# Nanobody variants at a helical site on a glyoxalase-like protein

A threonine near the end of a helix lay at the centre of the modelled site, offering both a methyl group to pack against and a hydroxyl to hydrogen-bond with. The target was a glyoxalase-like domain-containing protein from an Alphaproteobacteria bacterium, and the binder was a 122-residue nanobody. Nothing was measured in the laboratory: structures and outcomes alike came from a prediction model.

Target sequence: MTTLPAIWLDHINLPARDPERLCAWYATKLGLRAQDNIAYAPGITIAFSRGEPLPAGNLLHFGLRAESRSAVETWAQHFGVGIAFDEAAYFSARITDPEGNLFEIYWDKR

Starting nanobody: QVQLVESGGGLVQAGGSLRLSCAASGRTDDITSMGWFRQAPGKERDIVAAILTDNGVTYYADSVKGRFTISRDNAKNTVYLQMNSLKPEDTAVYYCNANLYDEEESPPTFSWGQGTQVTVSS

Numbering is sequential along each chain and follows no antibody scheme. The threonine, target T28, was surrounded by nanobody F37, I47, A50 and N99. CDR2 lay along the same helix, while CDR3 reached the loop after it and target W75 and H78 on another helix. Each variant was made from, and compared with, the parent sequence, meaning the best design up to that point. All edits were in the nanobody.

## The central helix and the neighbouring aromatic patch

S33→D + L52→I + F110→S sharply diminished predicted affinity. In the parent sequence, S33 of CDR1 grazed target T28, L52 of CDR2 rested on target A24, and F110 of CDR3 lay against target K29, L30, G31, W75 and H78. The variant could not be placed reliably on the target. Removing a large ring and adding a charge near the helix were both plausible causes, but this variant could not separate them.

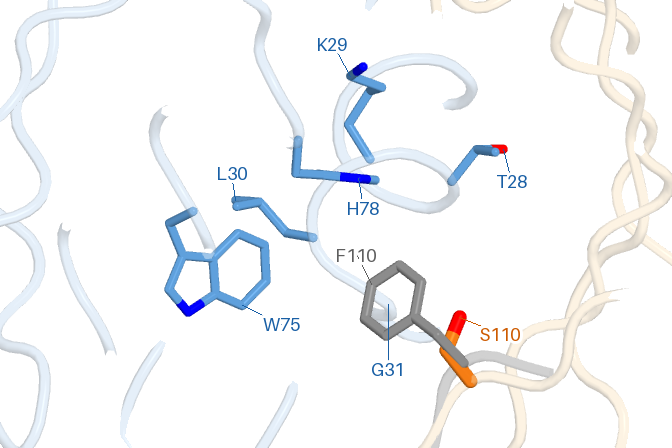
F110→S near target K29, W75 and H78, with the variant laid onto the parent's pose; the old side chain is gray, the new one orange and the target blue. Throughout, dashed lines are the polar contacts of just the one model drawn; the discussion ignores those that don't recur across predictions.

Engineered into the parent sequence, F110→W loosened predicted binding. The tryptophan kept the contacts with target W75 and H78 but lost those with K29, L30 and G31. The larger ring apparently could not span the patch as phenylalanine had.

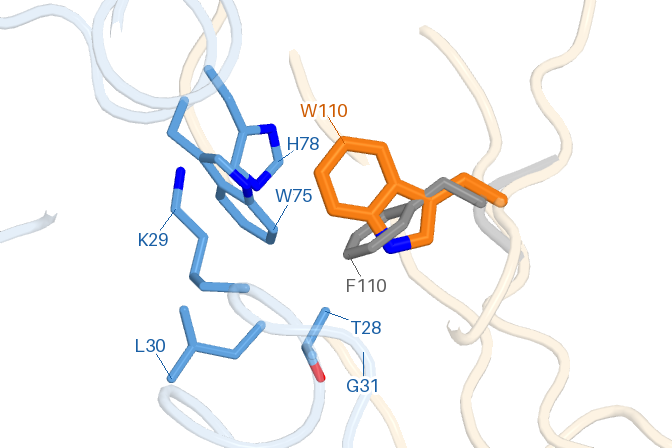
F110→W beside target K29, L30, G31, W75 and H78.

S33→W greatly weakened predicted affinity. Where the serine had only brushed target T28, the tryptophan left the complex without a trustworthy model. The likely explanation was too little room for an indole against the helix.

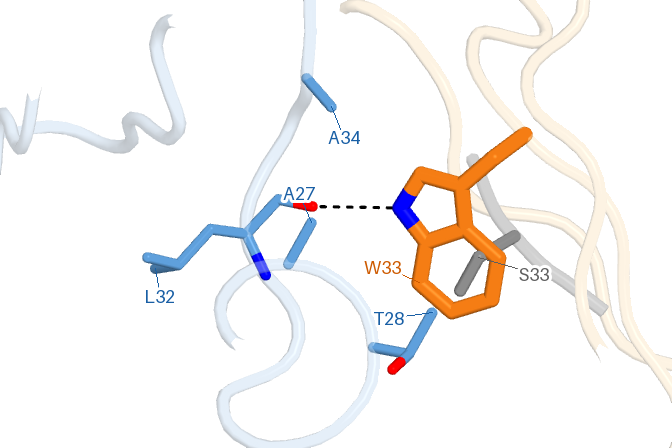
S33→W near target A27, T28, L32 and A34.

## CDR2 and the adjoining strand

With D54→S, predicted affinity was retained, and the edit was not carried forward. A salt bridge to target R33 gave way to a hydrogen bond with the backbone of target A34, and nanobody Y101 lost contact with target A41. The salt bridge thus seemed dispensable, at least when another polar contact replaced it.

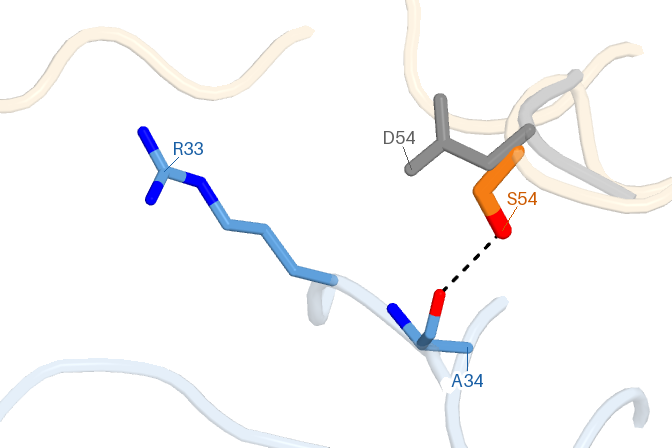
D54→S beside target R33 and A34.

L52→I preserved predicted binding and was not adopted. The isoleucine still packed against target A24 and also reached A34, while nanobody Y101 again slipped off target A41. Either aliphatic shape seemed to suit these small alanines. The result also pointed to the other edits as the source of the loss in S33→D + L52→I + F110→S.

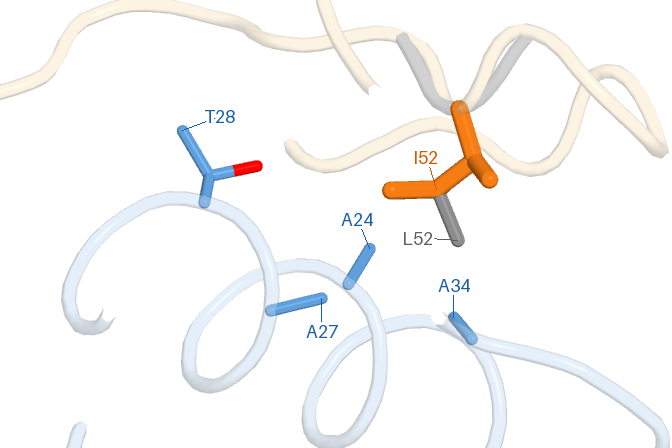
L52→I near target A24, A27, T28 and A34.

## The loop after the helix

T32→N + L100→G + P107→T improved predicted affinity, and the variant became the parent sequence. In CDR1, the threonine had barely reached target L32 and R33, whereas the asparagine packed against both and hydrogen-bonded to the L32 backbone. In CDR3, G100 grazed target G31 where leucine had made no lasting contact, and position 107 made none before or after.

Nearby, nanobody S33 gained a hydrogen bond and packing with target T28, and N99 also packed against that threonine. The nanobody appeared to sit more closely on the helix, although the gain could not be assigned to any one edit.

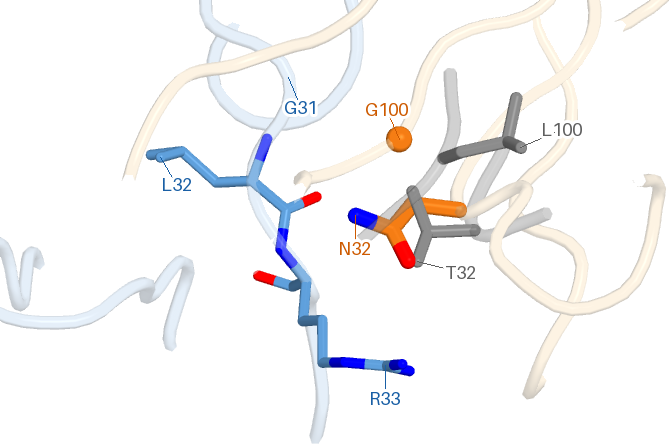
T32→N and L100→G beside target G31, L32 and R33.

For Y101→W, predicted affinity stayed about level, and the tyrosine was kept. The tryptophan maintained this CDR3 position's packing on target A41 and P42 and added L32, while nanobody N32 gained a hydrogen bond to the backbone of target G31. This edge of the site accommodated a larger ring without rewarding it.

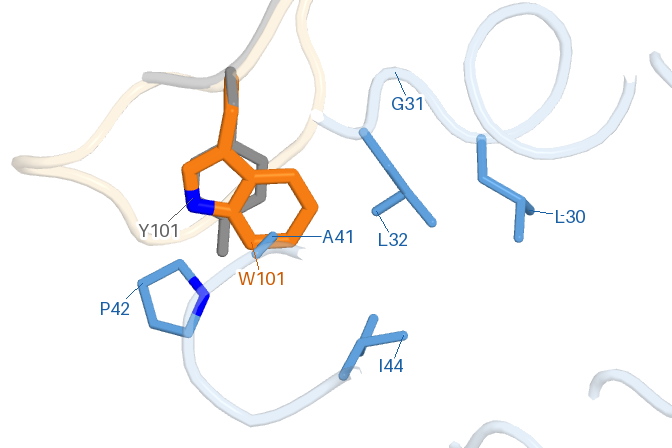
Y101→W near target G31, L32, A41 and P42.

Introduced together, N99→E + G100→D + Y101→R loosened predicted binding. E99 still touched target G31 but lost the asparagine's packing and backbone hydrogen bond at target T28, and D100 made no stable contact. R101 hydrogen-bonded to target G31 and R33 through backbone atoms and kept A41, but left P42.

Nanobody S33 also lost its hold on target T28, and F110 came away from target L30. Charged side chains may have been poorly suited to this largely uncharged stretch, with the new hydrogen bonds failing to make up for the disruption around the threonine.

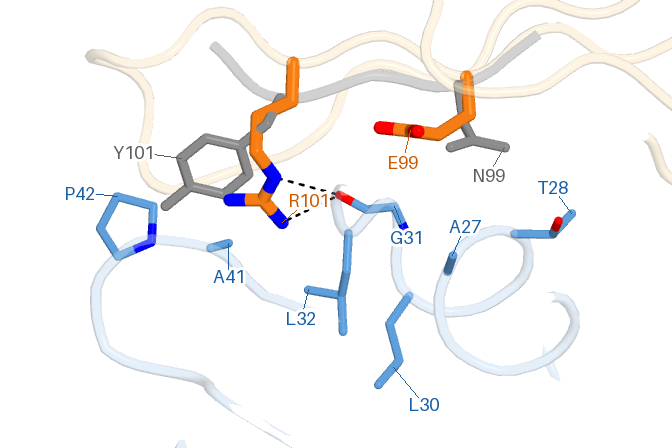
Y101→R and N99→E near target T28, G31, A41 and P42.

N32→I weakened predicted affinity. Isoleucine still packed against target L32 and R33 but could not form the side-chain hydrogen bond to the L32 backbone. Nanobody S33 stopped packing on target T28, while N99 gained a hydrogen bond to the backbone of target A27. The comparison suggested that the asparagine's amide contributed something that packing alone did not.

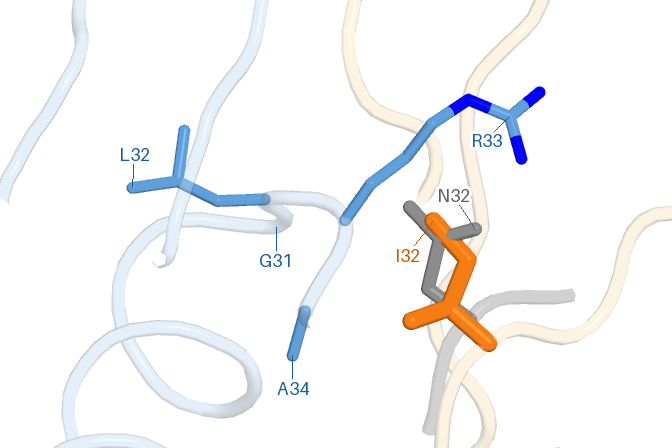
N32→I beside target G31, L32, R33 and A34.

## Along the central helix

With S33→D alone, predicted affinity fell steeply. The serine had been hydrogen-bonded to and packed against target T28, and with aspartate no dependable arrangement of the complex emerged. Taken with the tryptophan result, this suggested a tight space that tolerated neither bulk nor a buried carboxylate.

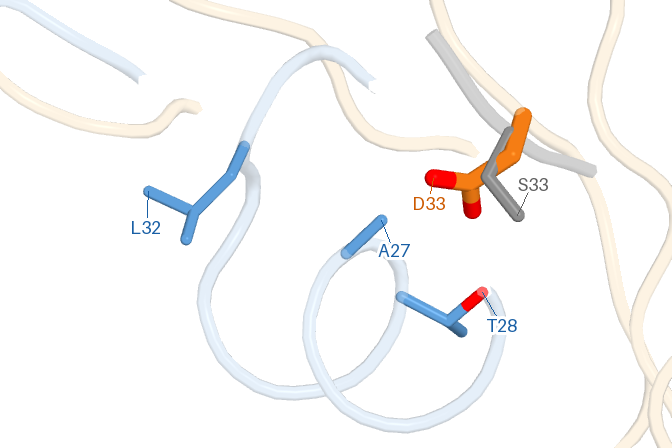
S33→D near target A27, T28 and L32.

Placed in CDR2, Y59→I greatly loosened predicted binding. The tyrosine had packed against target R21, W25 and P98, whereas isoleucine touched R21, A24 and W25 but fell short of P98. Nanobody S33 lost its contacts with target T28, and I47 lost target K29. The long, flat ring probably helped seat the whole nanobody on the helix.

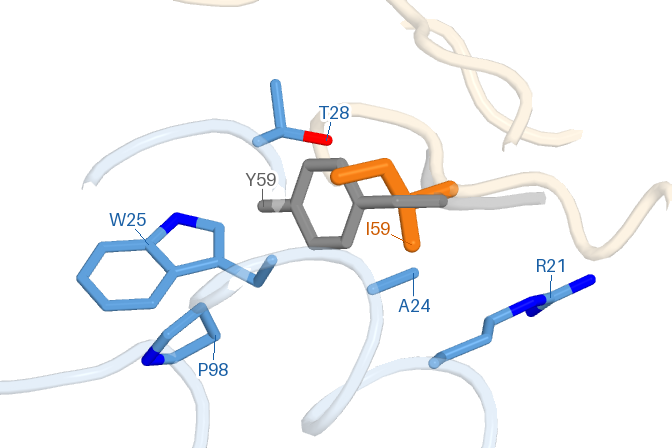
Y59→I beside target R21, A24, W25 and P98.

V57→D left predicted affinity essentially as it was and was not carried forward. Both side chains, in CDR2, packed against target E20, and nanobody Y59 picked up target A24 in the variant. Placing an acid beside a glutamate carried no evident cost, perhaps because both could face solvent at the rim of the site.

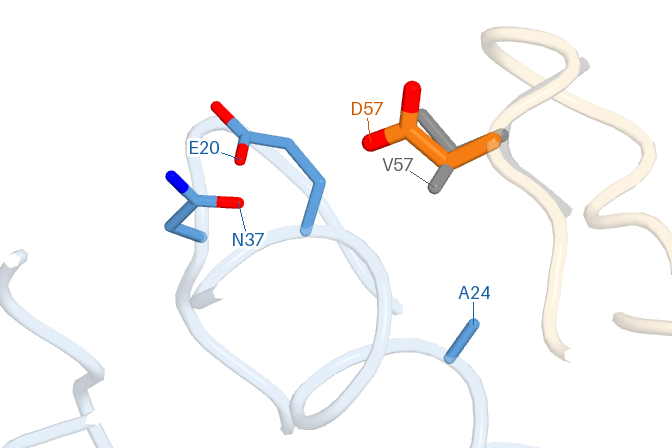
V57→D near target E20, A24 and N37.

With N99→A, predicted affinity improved, and this variant became the parent sequence. Alanine kept the packing against target T28 but gave up the hydrogen bond to its backbone and the contact with target G31. The contacts alone did not explain the gain. A methyl group may have fitted this confined spot more easily than an amide that had to shed its water.

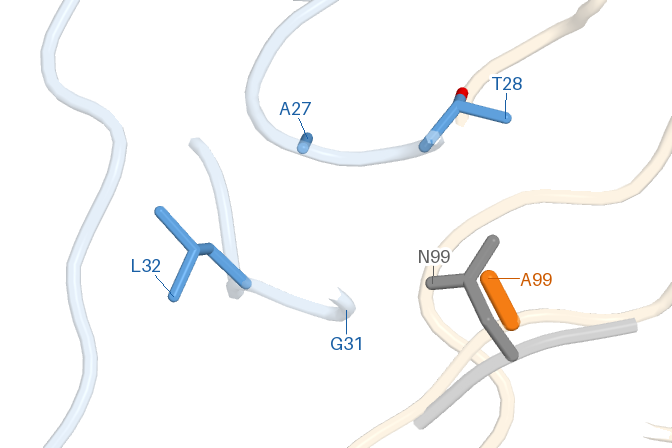
N99→A beside target A27, T28, G31 and L32.

L52→T preserved predicted binding, so leucine was retained. Like isoleucine, threonine packed against target A24 and A34. Nanobody N32 moved its hydrogen bond from the backbone of target L32 to that of G31, and D54 formed a salt bridge with target R33. Position 52 appeared to accept a smaller, partly polar side chain.

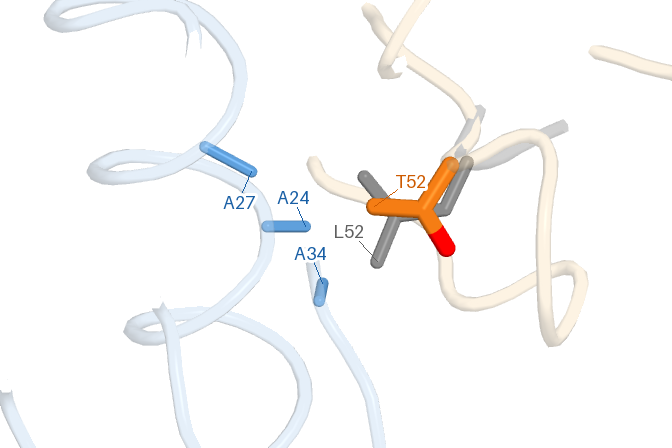
L52→T near target A24, A27 and A34.

## Both flanks of the site

A50→S + V57→T + P108→Y weakened predicted affinity. In CDR2, S50 added a hydrogen bond to the existing packing on target T28, and T57 stayed against target E20. In CDR3, Y108 extended the proline's contact with target W75 to L30, G31 and L32.

Nanobody L52 gained target A27 and N32 gained a hydrogen bond to the target G31 backbone, but S33 lost its hydrogen bond to target T28 and A99 lost its packing there. The new serine may have competed for the threonine, or the tyrosine may have shifted the nanobody; the edits were not tested separately.

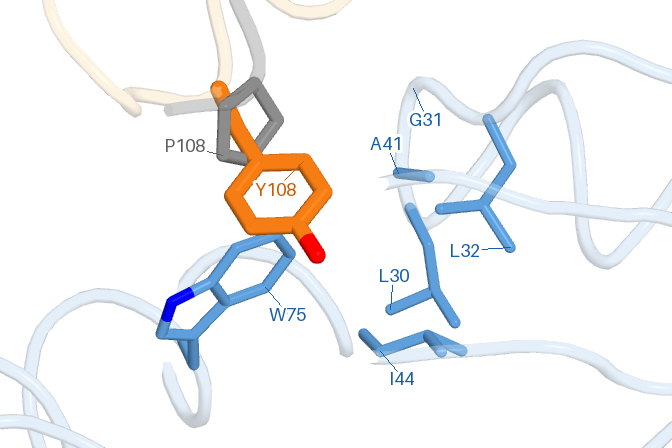
P108→Y beside target L30, G31, L32 and W75.

For Y59→E, predicted affinity was greatly diminished. The glutamate formed a salt bridge with target R21 and still touched A24 and W25. As with isoleucine, however, target P98 went uncovered and nanobody I47 lost target K29. Charge pairing apparently could not replace the reach and surface of the ring.

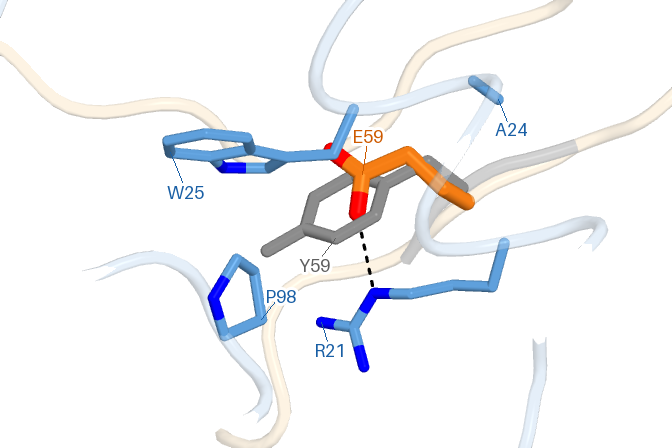
Y59→E near target R21, A24, W25 and P98.

In combination, Y59→N + G100→V + F110→M severely loosened predicted binding. The edits removed the rings that had covered target W25 and P98 on one flank and W75 and H78 on the other, and added bulk near target G31. No credible binding geometry was obtained. The earlier results at position 59 made loss of the tyrosine a likely contributor.

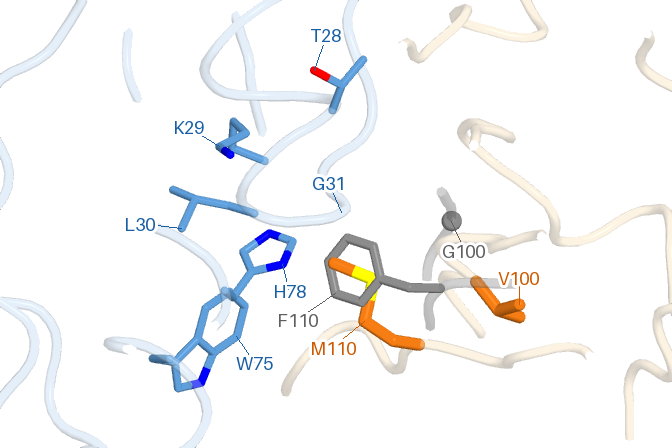
F110→M and G100→V near target K29, G31, W75 and H78.

Y59→R + Y101→N + F110→W weakened predicted affinity by a wide margin. The parent's packing on target W25 and P98, on A41 and P42, and around W75 was altered all at once, and the model could not settle on a placement. F110→W had already been unfavorable alone, and an arginine at position 59 might also have been repelled by target R21.

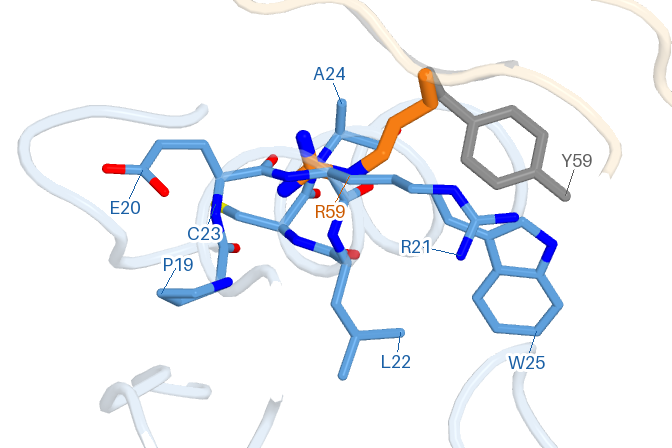
Y59→R near target E20, R21, A24 and W25, with the variant laid onto the parent's pose.

With G100→S, predicted affinity was about unchanged, and glycine was kept. Serine grazed target G31 just as glycine had, although nanobody A99 no longer packed against target T28. The position evidently had room for a small side chain.

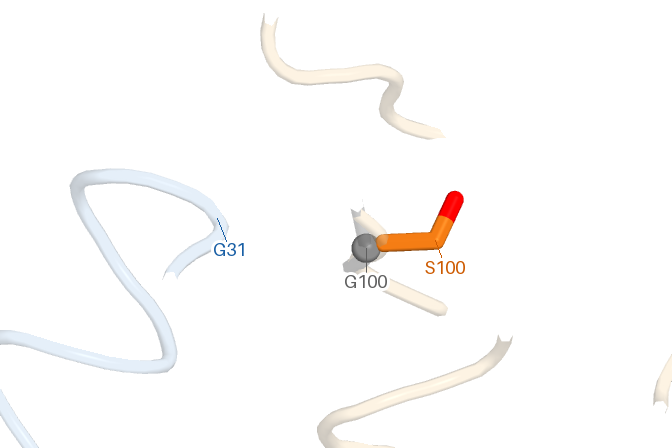
G100→S beside target G31.

## The complete interface

The best design overall carried T32→N + N99→A + L100→G + P107→T. Its predicted binding was far better than that of the starting nanobody, and its interface was modelled with confidence.

Final nanobody: QVQLVESGGGLVQAGGSLRLSCAASGRTDDINSMGWFRQAPGKERDIVAAILTDNGVTYYADSVKGRFTISRDNAKNTVYLQMNSLKPEDTAVYYCNAAGYDEEESTPTFSWGQGTQVTVSS

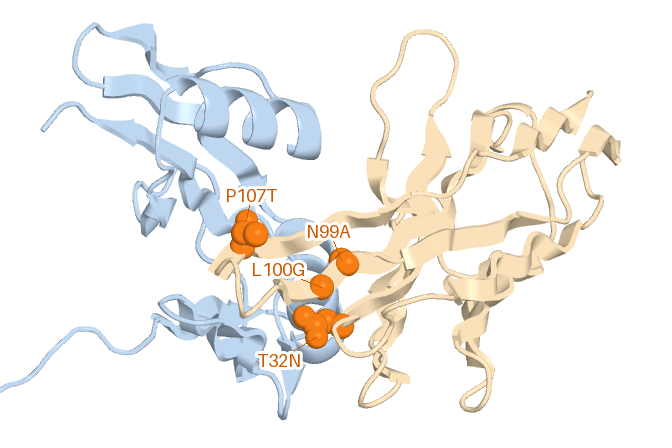
The final complex, with the target in pale blue, the nanobody in pale orange and side chains that differ from the start as orange spheres.

The predictions favored small side chains around target T28, flanked by an aromatic ring on each side. At the centre, this meant serine at nanobody position 33 to hydrogen-bond with the threonine and alanine at 99 to pack against it, alongside F37, I47 and A50. On the flanks, it meant tyrosine at 59, reaching across target R21, A24 and W25 to P98, and phenylalanine at 110, spanning target K29 to G31 as well as W75 and H78. Asparagine was preferred to isoleucine at 32, probably because it could bond to the target backbone.

The margins were more permissive. Position 52 accepted leucine, isoleucine or threonine, 54 aspartate or serine, 57 valine or aspartate, 100 glycine or serine, and 101 tyrosine or tryptophan. The final model also paired nanobody D46, D62 and E103 with target K29, R21 and R33, respectively, though these salt bridges were not tested.

The predictions argued against bulk or negative charge at 33, loss of the ring at 59, a larger ring at 110, and charges placed together at 99 to 101. Added contacts were a poor guide to predicted affinity, particularly when they came at the expense of the fit around target T28.